# Nanobody mutations against a bacterial DUF503 domain-containing protein

A cysteine lies among the β-strands that form the binding site on this target, a bacterial DUF503 domain-containing protein. Hydrophobic side chains and a pair of glutamates share the sheet with it.

Target sequence: MTIGLLEVKIKIDNSHSLKEKRMILRSLKERLRNKFNIAISEVGEQDKWQISQLCLVSVNTDKRFLNSLLCKIMEFIQNFPQIEVIDYHTEFI

Starting nanobody (VHH): QVQLQESGGGLVQAGGSLRLSCAASAALEQFLVMGWYRQAPGKERAAAAAAFFFGGTVAADSVKGRFTISRDNAKNTVYLQMNSLKPEDTAVYYCAARGLGFSSGYYWGQGTQVTVSS

A model of the two together, with the target as the first chain:
């Protein structure tokens, strides 16, 4: 069993409140869950208006499949409206 | 510096059950992932089960339906319930945790022996 882990720090452009941030994050998380077989949660920066830290996990016996999946997820996040990726980290455990 | 302490290992007959415990010296909310790895004689260490900060759990196919991971945040303890044990489950079982955050480290217990006799 291999666990694919992706931690992403993002900036939410033009967010002026926690409510605005949460609305954009909800849309992002729902789209990711619908498009990919993953679990996702906000894991840091919950009190910031324009920054969030997300963690995504997927499990497979095939590490190459997991790596391809996490790359596709990163492309999806990078192209999501109002979102800029600040930093990310991929791990297989 | 976080310490993990395993307990509950021992000798059991095939078909039996054991519950392993992993007591952490810090609140479990500090860890993104906590889990159990095992190393059988002559084999590489492999993940058996893991629990995530946000609630999900996973288990290896070889133990799925037999092993259940759970946690008690009030006691800072993670459990591995092992049912329907088989001789091939004989291994040293290690508790492991990965901290929350990009550059967080890994913490390992010293291991507890589980021996399943036929």
């Amino acid at each position: 069993m291999t666990i694919g882990l992706l931690e992403v720090k993002i900036k939410i452009d033009n967010s002026h409140s926690l409510k605005e941030k949460r609305m954009i994050l909800r849309s992002l998380k729902e789209r990711l869950r619908n498009k990919f077989n993953i679990a996702i949660s906000e894991v840091g920066e919950q009190d910031k208006w324009q920054i969030s830290q997300l963690c995504l996990v997927s499990v497979n016996t095939d590490k190459r499949f997991l790596n391809s999946l996490l790359c596709k997820i990163m492309e999806f996040i990078q192209n999501f409206p109002q979102i800029e990726v600040i930093d990310y980290h991929t791990e297989f455990i | 510096q976080v310490q993990l302490q395993e307990s509950g290992g021992g000798l059991v007959q095939a078909g039996g059950s054991l519950r392993l415990s992993c007591a952490a010296s810090a609140a479990l909310e500090q860890f993104l992932v906590m889990g159990w790895y095992r190393q059988a004689p002559g084999k590489e260490r492999a993940a058996a089960a893991a629990a995530f900060f946000f609630g999900g759990t996973v288990a290896a196919d070889s133990v799925k339906g037999r092993f259940t991971i759970s946690r008690d945040n009030a006691k800072n303890t993670v459990y591995l319930q092992m049912n329907s044990l088989k001789p091939e489950d004989t291994a040293v079982y290690y508790c492991a945790a990965r901290g929350l955050g990009f550059s967080s480290g890994y913490y390992w217990g010293q291991g507890t022996q589980v021996t399943v006799s036929s």

Residues are numbered sequentially along each chain, without an antibody scheme. Every structure and outcome here is computed, and none has been checked by experiment. Each trial mutates the template, meaning the best nanobody so far, and is compared with it.

## Trial 1: S103G

S103, in the binder's CDR3, has no steady contact with the target. The predicted outcome of S103G is no real change in binding. The glycine only grazes target E7 and H89, and the serine hydroxyl appears dispensable. The template is unchanged.

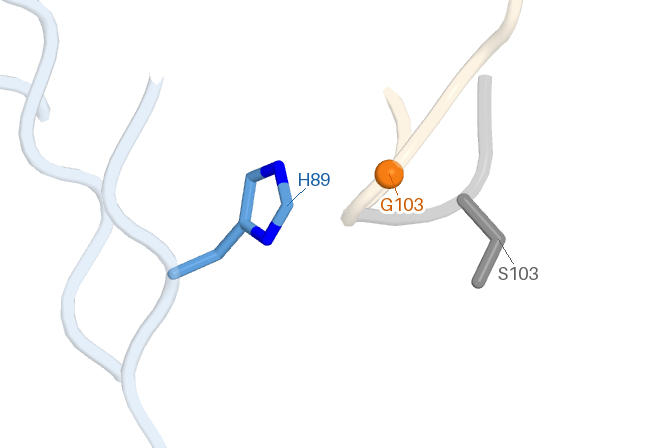
S103G near target H89, with the old side chain gray, the new one orange and the target blue, as in all close-ups. The close-ups each come from a single predicted structure, whose polar contacts are dashed; the text goes by what most predictions agree on, which may be fewer bonds.

## Trial 2: F54L

F54, in CDR2, rests against target S41 and V57. When binding is modelled for F54L, the result is a loss relative to the template. The variant cannot be placed with confidence. Leucine is still hydrophobic, so the size or flat face of the ring probably matters. F54 stays.

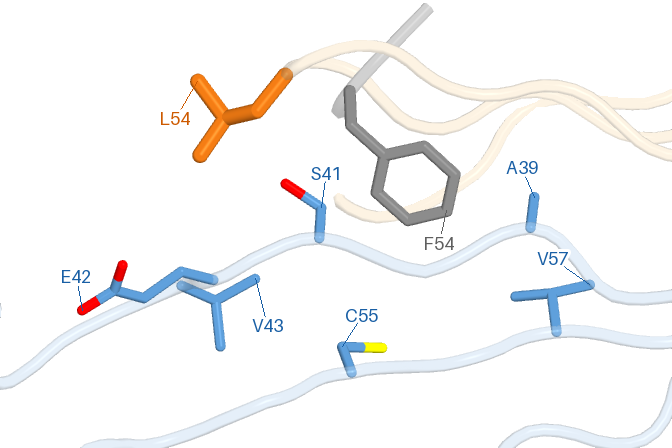
F54L beside target S41, V43, C55 and V57.

## Trial 3: G56Y+F102I+S103G

G56 in CDR2 and S103 make no steady contact, while F102 in CDR3 lies against target E7, V8, Q53, D87 and Y88. The triple mutant, compared with the template, is predicted to enhance affinity greatly and becomes the new template.

Y56 covers target A39 and V57, I102 meets target E7 and H89, and G103 skims the same pair. Binder F54 trades target V57 for V43 and C55, and framework Y37 reaches target I93. A ring over hydrophobic surface that glycine could not cover is a plausible source of the gain, but this trial cannot divide the credit.

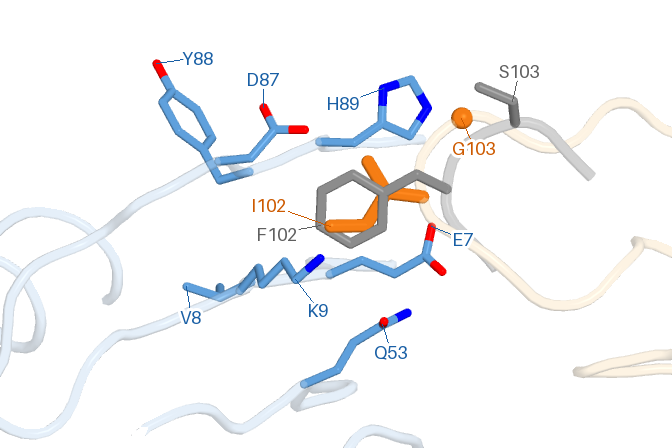
F102I+S103G among target E7, V8, Q53, D87, Y88 and H89.

## Trial 4: F54T+A59Y

Binder F54 now sits on target S41, V43 and C55, and A59 in CDR2 brushes target M1. The predicted outcome of the pair is a large loss of binding, and it is set aside. No reliable pose emerges. Threonine offers even less nonpolar surface than leucine, consistent with a need for the ring at 54, though the bulky Y59 may also contribute.

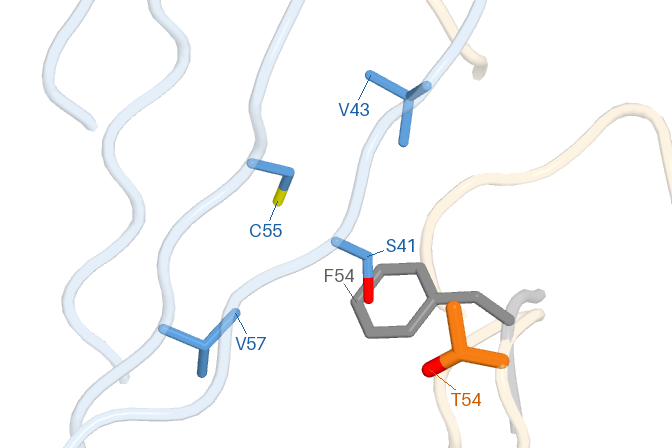
F54T beside target S41, V43, C55 and V57.

## Trial 5: G101S

G101, in CDR3, lightly touches target E7 and Q53. Modelled binding for G101S is on a par with the template, which is kept. The serine finds no lasting partner, suggesting that this position contributes little directly.

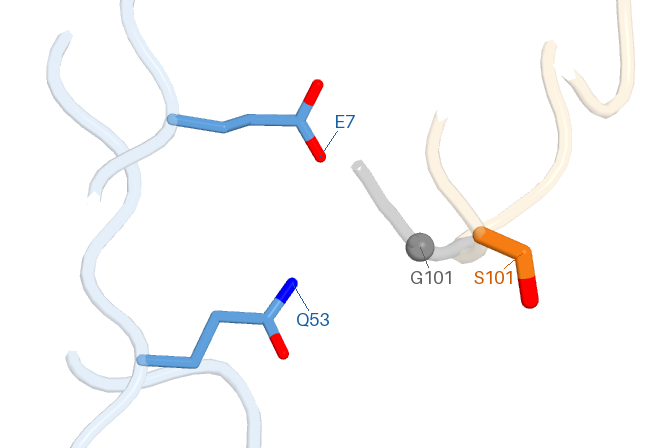
G101S near target E7 and Q53.

## Trial 6: V58S+I102V+Y106G

V58 in CDR2 nestles against target M1, I3 and V59. In CDR3, I102 contacts target E7 and H89, and Y106 contacts target I93. The variant is predicted to reduce affinity sharply and is dropped.

The pose shifts. S58 hydrogen-bonds to the target backbone at M1 and I93 and still meets I3, but V102 only grazes target G44, and G106 only E7. Binder F54 loses target V43 and C55. The new hydrogen bonds apparently cannot replace the lost packing, although no single mutation can be blamed.

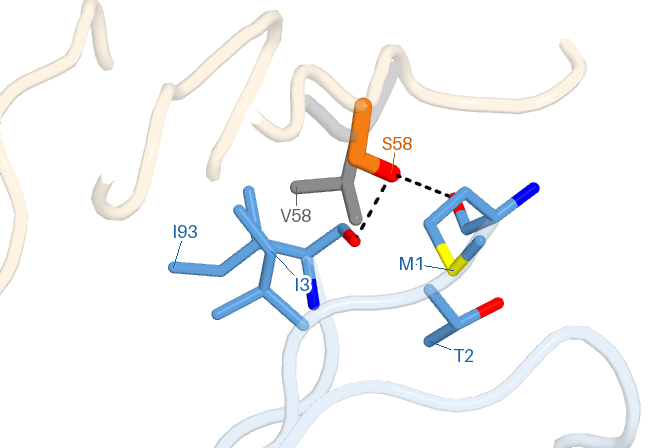
V58S near target M1, I3 and I93, with the old binder laid onto the new pose.

## Trial 7: L32I+G101P+G103S

L32, in CDR1, leans on target L5 and C55. Binder G101 skims target E7 and Q53, and G103 skims E7 and H89. The predicted outcome is no real change in binding, so the template stands.

I32 keeps target C55 and swaps L5 for V43, P101 brushes E7, and S103 has no steady partner. Binder L100 gains target V43 and I102 gains L5, while R98 loses its salt bridge to E7 and F54 leaves C55. The gains and losses seem to cancel.

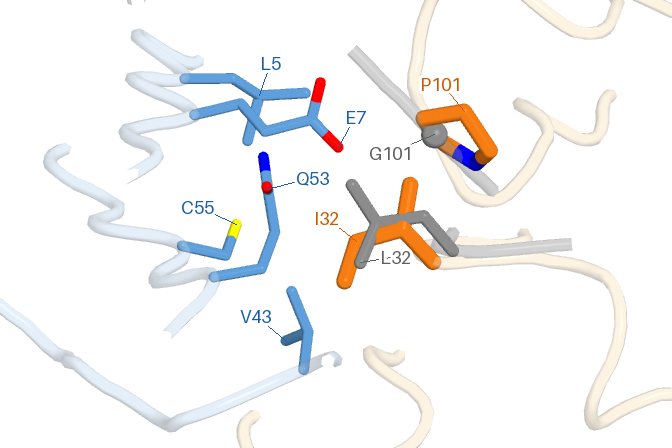
L32I+G101P beside target L5, E7, V43, Q53 and C55.

## Trial 8: Y56S

Binder Y56 covers target A39 and V57. Modelled binding for Y56S shows a large loss relative to the template. Serine just reaches A39 and gives up V57. This isolates position 56: with the hydroxyl common to both residues, the ring's coverage of nonpolar surface is probably what counts. Y56 stays.

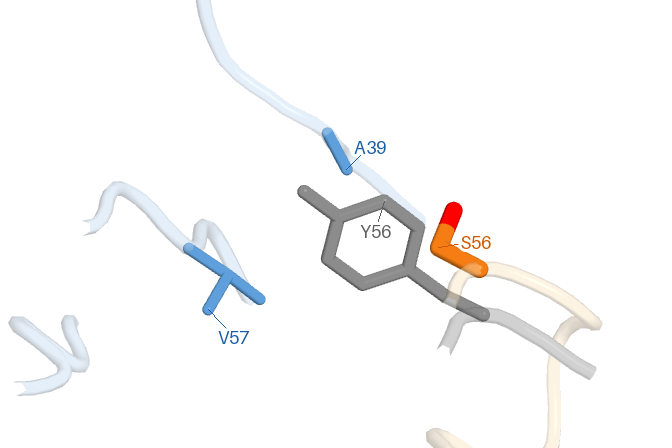
Y56S beside target A39 and V57.

## Trial 9: L32F+Y56V+R98H

Binder L32 contacts target L5 and C55, Y56 contacts A39 and V57, and R98 in CDR3 forms salt bridges with E7 and E91. The combination is predicted to reduce affinity greatly and is not kept. Its placement on the target is uncertain. Valine lacks tyrosine's reach, histidine is short and mostly uncharged at neutral pH, and phenylalanine adds bulk, so any of the three could be responsible.

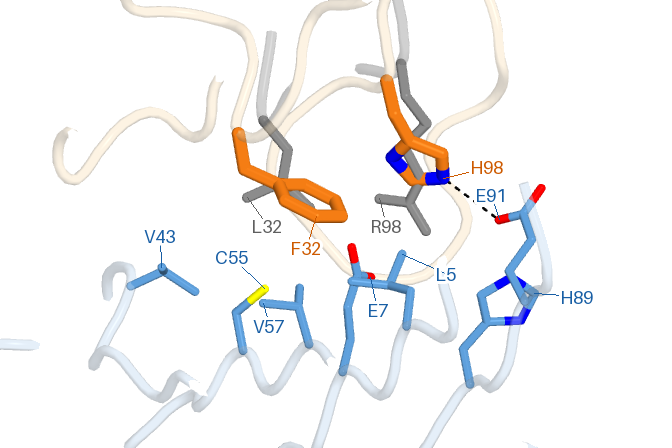
L32F+R98H among target L5, E7, V43, C55 and E91.

## Trial 10: F52L+F53I+I102L

In CDR2, F52 lies on target V57 and F53 on target V43, while binder I102 meets E7 and H89. The predicted outcome is a large loss of binding, leaving the template as it is.

L52 has no steady contact, I53 moves to target I3 and V57, and L102 retains only E7. Binder Y56 loses both A39 and V57, and V58 loses I3. A rearranged CDR2 that displaces the tyrosine is a likely explanation.

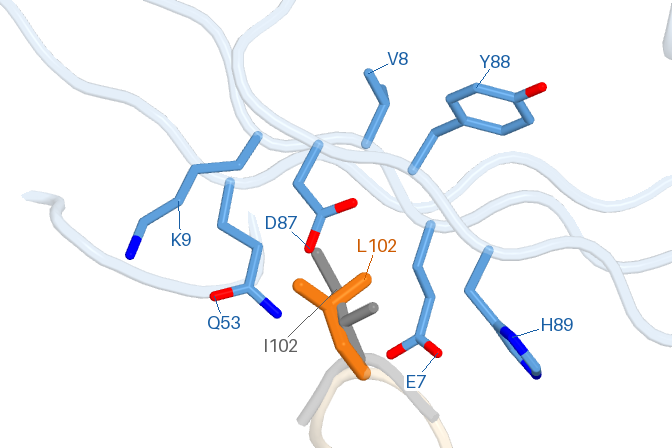
I102L near target E7, V8, Q53 and H89.

## Trial 11: R98K

Binder R98 pairs with target E7 and E91. Modelled binding for R98K shows a gain over the template, and the variant takes its place.

Lysine keeps both salt bridges and adds contact with target L5. Binder L32 gains target E7 and V43, and the L100 backbone hydrogen-bonds to target Q53, though I102 leaves H89. The slimmer side chain may let the loops settle closer while preserving the charge.

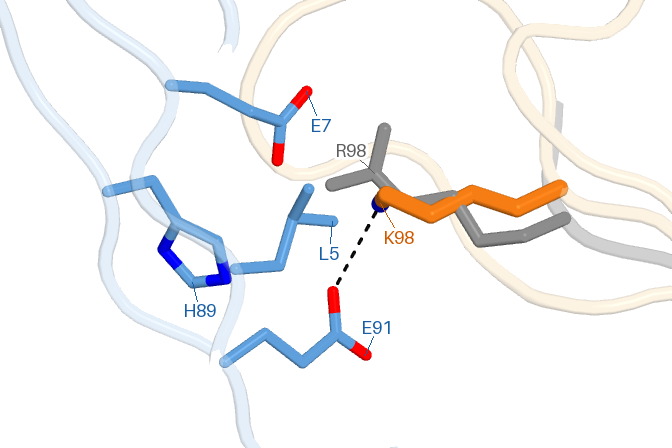
R98K among target L5, E7, H89 and E91.

## Trial 12: G101S

In the K98 template, binder G101 grazes target E7. G101S is predicted to preserve affinity and is not adopted. Serine touches E7 just as lightly, again suggesting a tolerant position.

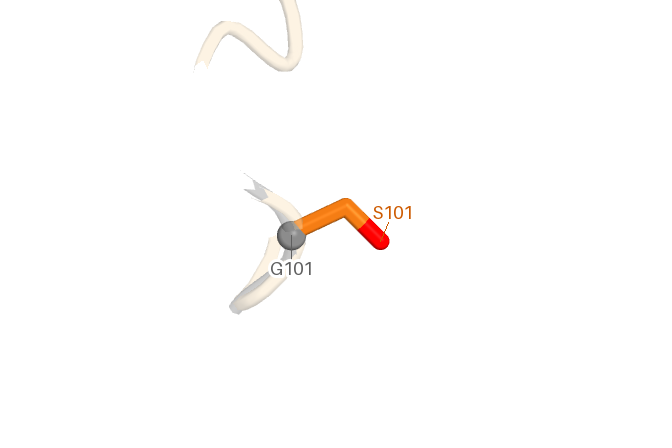
G101S, with no target residue close enough to be drawn.

## Trial 13: V33I

V33, in CDR1, makes glancing contact with target I93. The predicted outcome of V33I is a loss of binding, so valine stays. Isoleucine only brushes target L5 and I93, while binder L32 loses E7 and Y37 loses I93. The extra carbon may nudge its neighbors away without making a firm contact of its own.

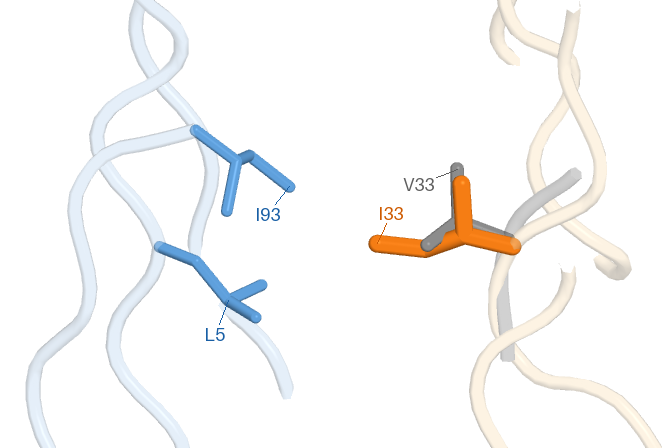
V33I near target L5 and I93.

## Trial 14: F53E+Y106S

Binder F53 rests on target V43, and Y106 on target I93. Modelled binding for the pair shows a gain, and it becomes the template.

E53 only skims V43, S106 only skims target E91, and binder L32 loses target E7. These contacts do not explain the improvement. Both rings are evidently dispensable in this combination, but neither mutation can be credited alone.

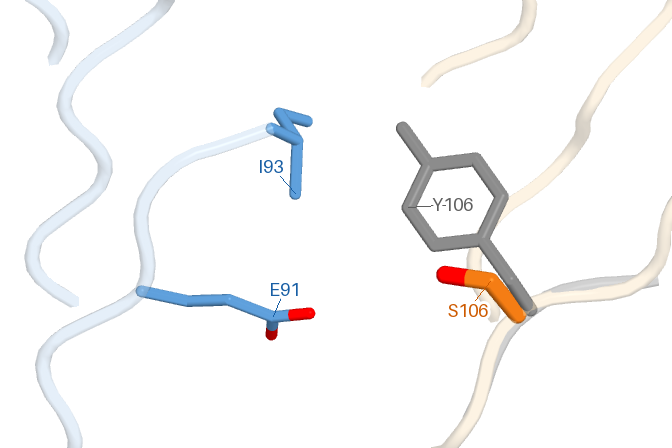
Y106S near target E91 and I93.

## Trial 15: L32N+I102L+S104T

Binder L32 sits against target L5, V43 and C55. I102 now contacts target E7, V8, K9 and Q53, and S104 in CDR3 brushes E91. The variant is predicted to reduce affinity sharply and is dropped.

N32 only grazes target L5, E7 and C55. L102 keeps E7 but shifts to D87, Y88 and H89, and T104 still brushes E91. Binder F54 loses target V43, and framework A47 and A60 lose M1. A polar amide on a hydrophobic patch is a likely cost, though it is not tested alone.

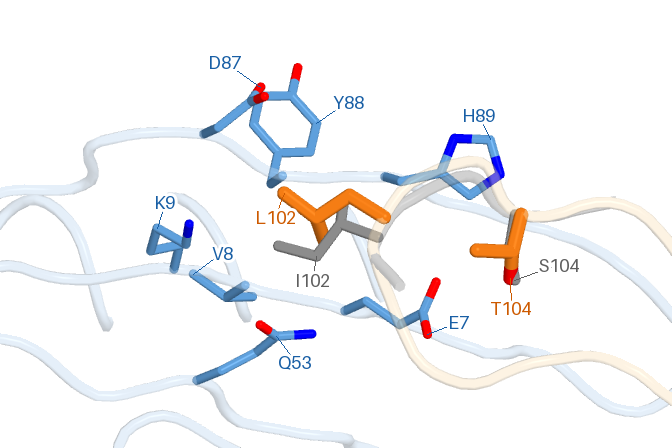
I102L+S104T among target E7, K9, D87, Y88, H89 and E91.

## Trial 16: K98R+G99E+G101S

Binder K98 lies along target L5 and E91 and forms salt bridges with E7 and E91. G99 has no steady contact, and G101 skims target E7 and Q53. The predicted outcome is a loss of binding, and the template is retained.

R98 keeps the salt bridges but loses the packing, E99 finds no partner, and S101 grazes E7. Binder L100 loses its hydrogen bond to target Q53, and I102 trades V8 and K9 for H89. This fits the earlier preference for lysine, although adding a negative charge near the target's glutamates may also hurt.

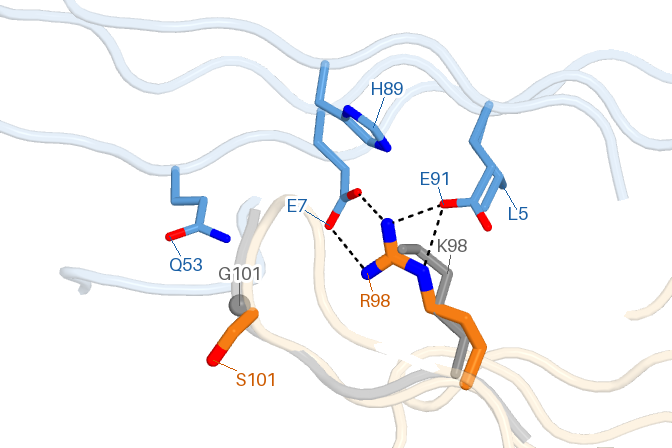
K98R+G101S among target L5, E7, Q53 and E91.

## Trial 17: F52Q+V58T

Binder F52 covers target C55 and V57, and V58 contacts target M1, I3 and V59. Modelled binding shows a large loss relative to the template, which stays. No dependable pose is found. Both mutations bring polar groups to nonpolar surface, where shedding water would probably go unrewarded.

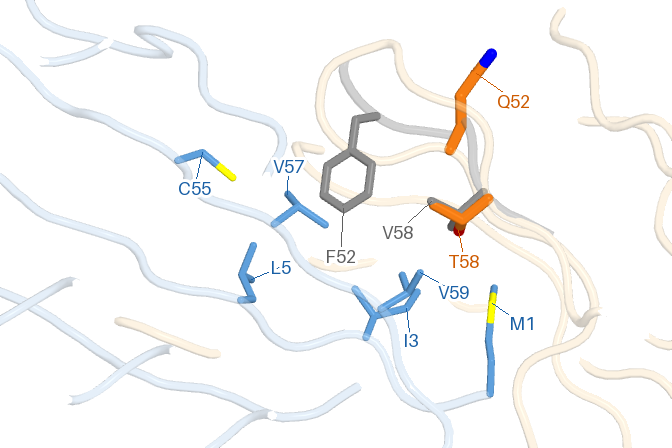
F52Q+V58T near target M1, I3, C55, V57 and V59, with the variant laid onto the earlier design's pose.

## Trial 18: F52H+I102L

Binder F52 lies on target C55 and V57, and I102 on E7, V8, K9 and Q53. The pair is predicted to reduce affinity greatly and is set aside. The variant has no well-defined placement. Histidine's smaller, polar ring may be a poor substitute for phenylalanine, but I102L also appears in two earlier large losses, so the cause is unresolved.

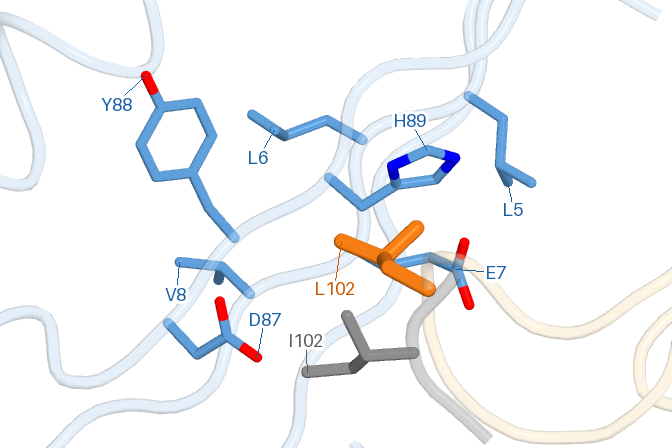
I102L near target E7, V8, D87, Y88 and H89, with the variant laid onto the earlier design's pose.

## Trial 19: L32F

Binder L32 fits against target L5, V43 and C55. The predicted outcome of L32F is a loss of binding, so leucine stays. Phenylalanine keeps only C55. Binder F54 leaves target V43 and C55 and picks up A39, while V58 loses I3. The ring probably crowds the patch that positions 32 and 54 share.

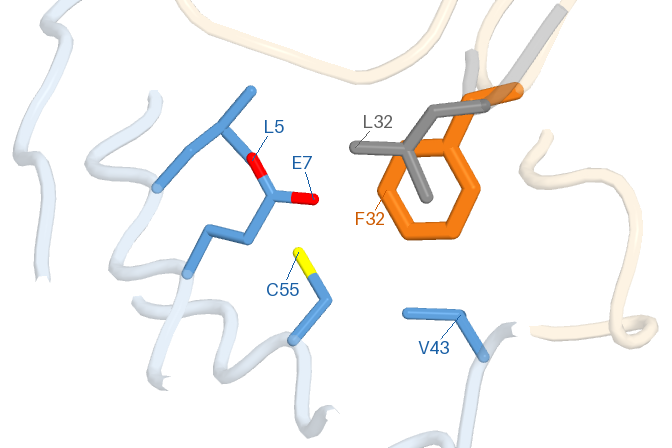
L32F beside target L5, E7, V43 and C55.

## The best design

The best design is the template from trial 14, carrying F53E+G56Y+R98K+F102I+S103G+Y106S. It has a confidently modelled interface and is predicted to bind far better than the starting nanobody.

Final sequence: QVQLQESGGGLVQAGGSLRLSCAASAALEQFLVMGWYRQAPGKERAAAAAAFEFGYTVAADSVKGRFTISRDNAKNTVYLQMNSLKPEDTAVYYCAAKGLGIGSGSYWGQGTQVTVSS

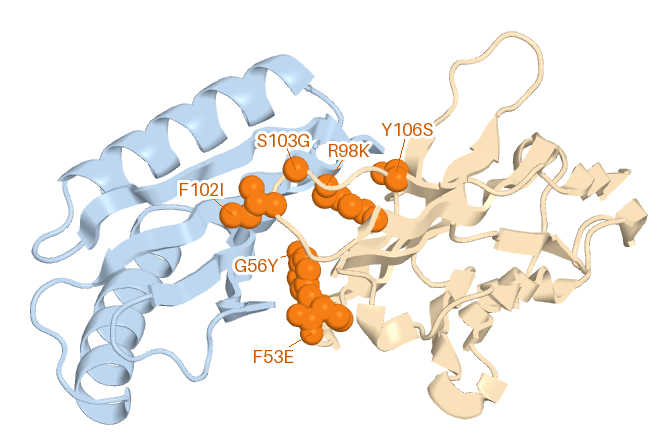
The whole final complex, with the target pale blue, the binder pale orange and side chains that differ from the start as orange spheres.

## What this target wants

The predictions favor hydrophobic coverage of the strands around target C55. Single mutations support a tyrosine at binder 56, over target A39 and V57, and a phenylalanine at 54, over S41, V43 and C55. Position 32 favors a medium aliphatic side chain against target L5, V43 and C55. Binder F52, on C55 and V57, and V58, on M1, I3 and V59, also look worth keeping, though they are changed only in combinations. The framework extends this surface, with A47 and A60 at target M1 and Y37 at I93.

At target E7 and E91, the predictions favor a positive charge from binder 98, with lysine ahead of arginine. Binder I102 adds packing nearby, although its own contribution is never isolated, and the backbones of L100 and G103 hydrogen-bond to target Q53 and E7. Positions 101 and 103 accept glycine or serine, and 53 and 106 can be polar together.

The predictions disfavor smaller side chains at 54 and 56 and extra bulk at 32 and 33. With less certainty, they also weigh against polar replacements at 32, 52 and 58, and against leucine at 102.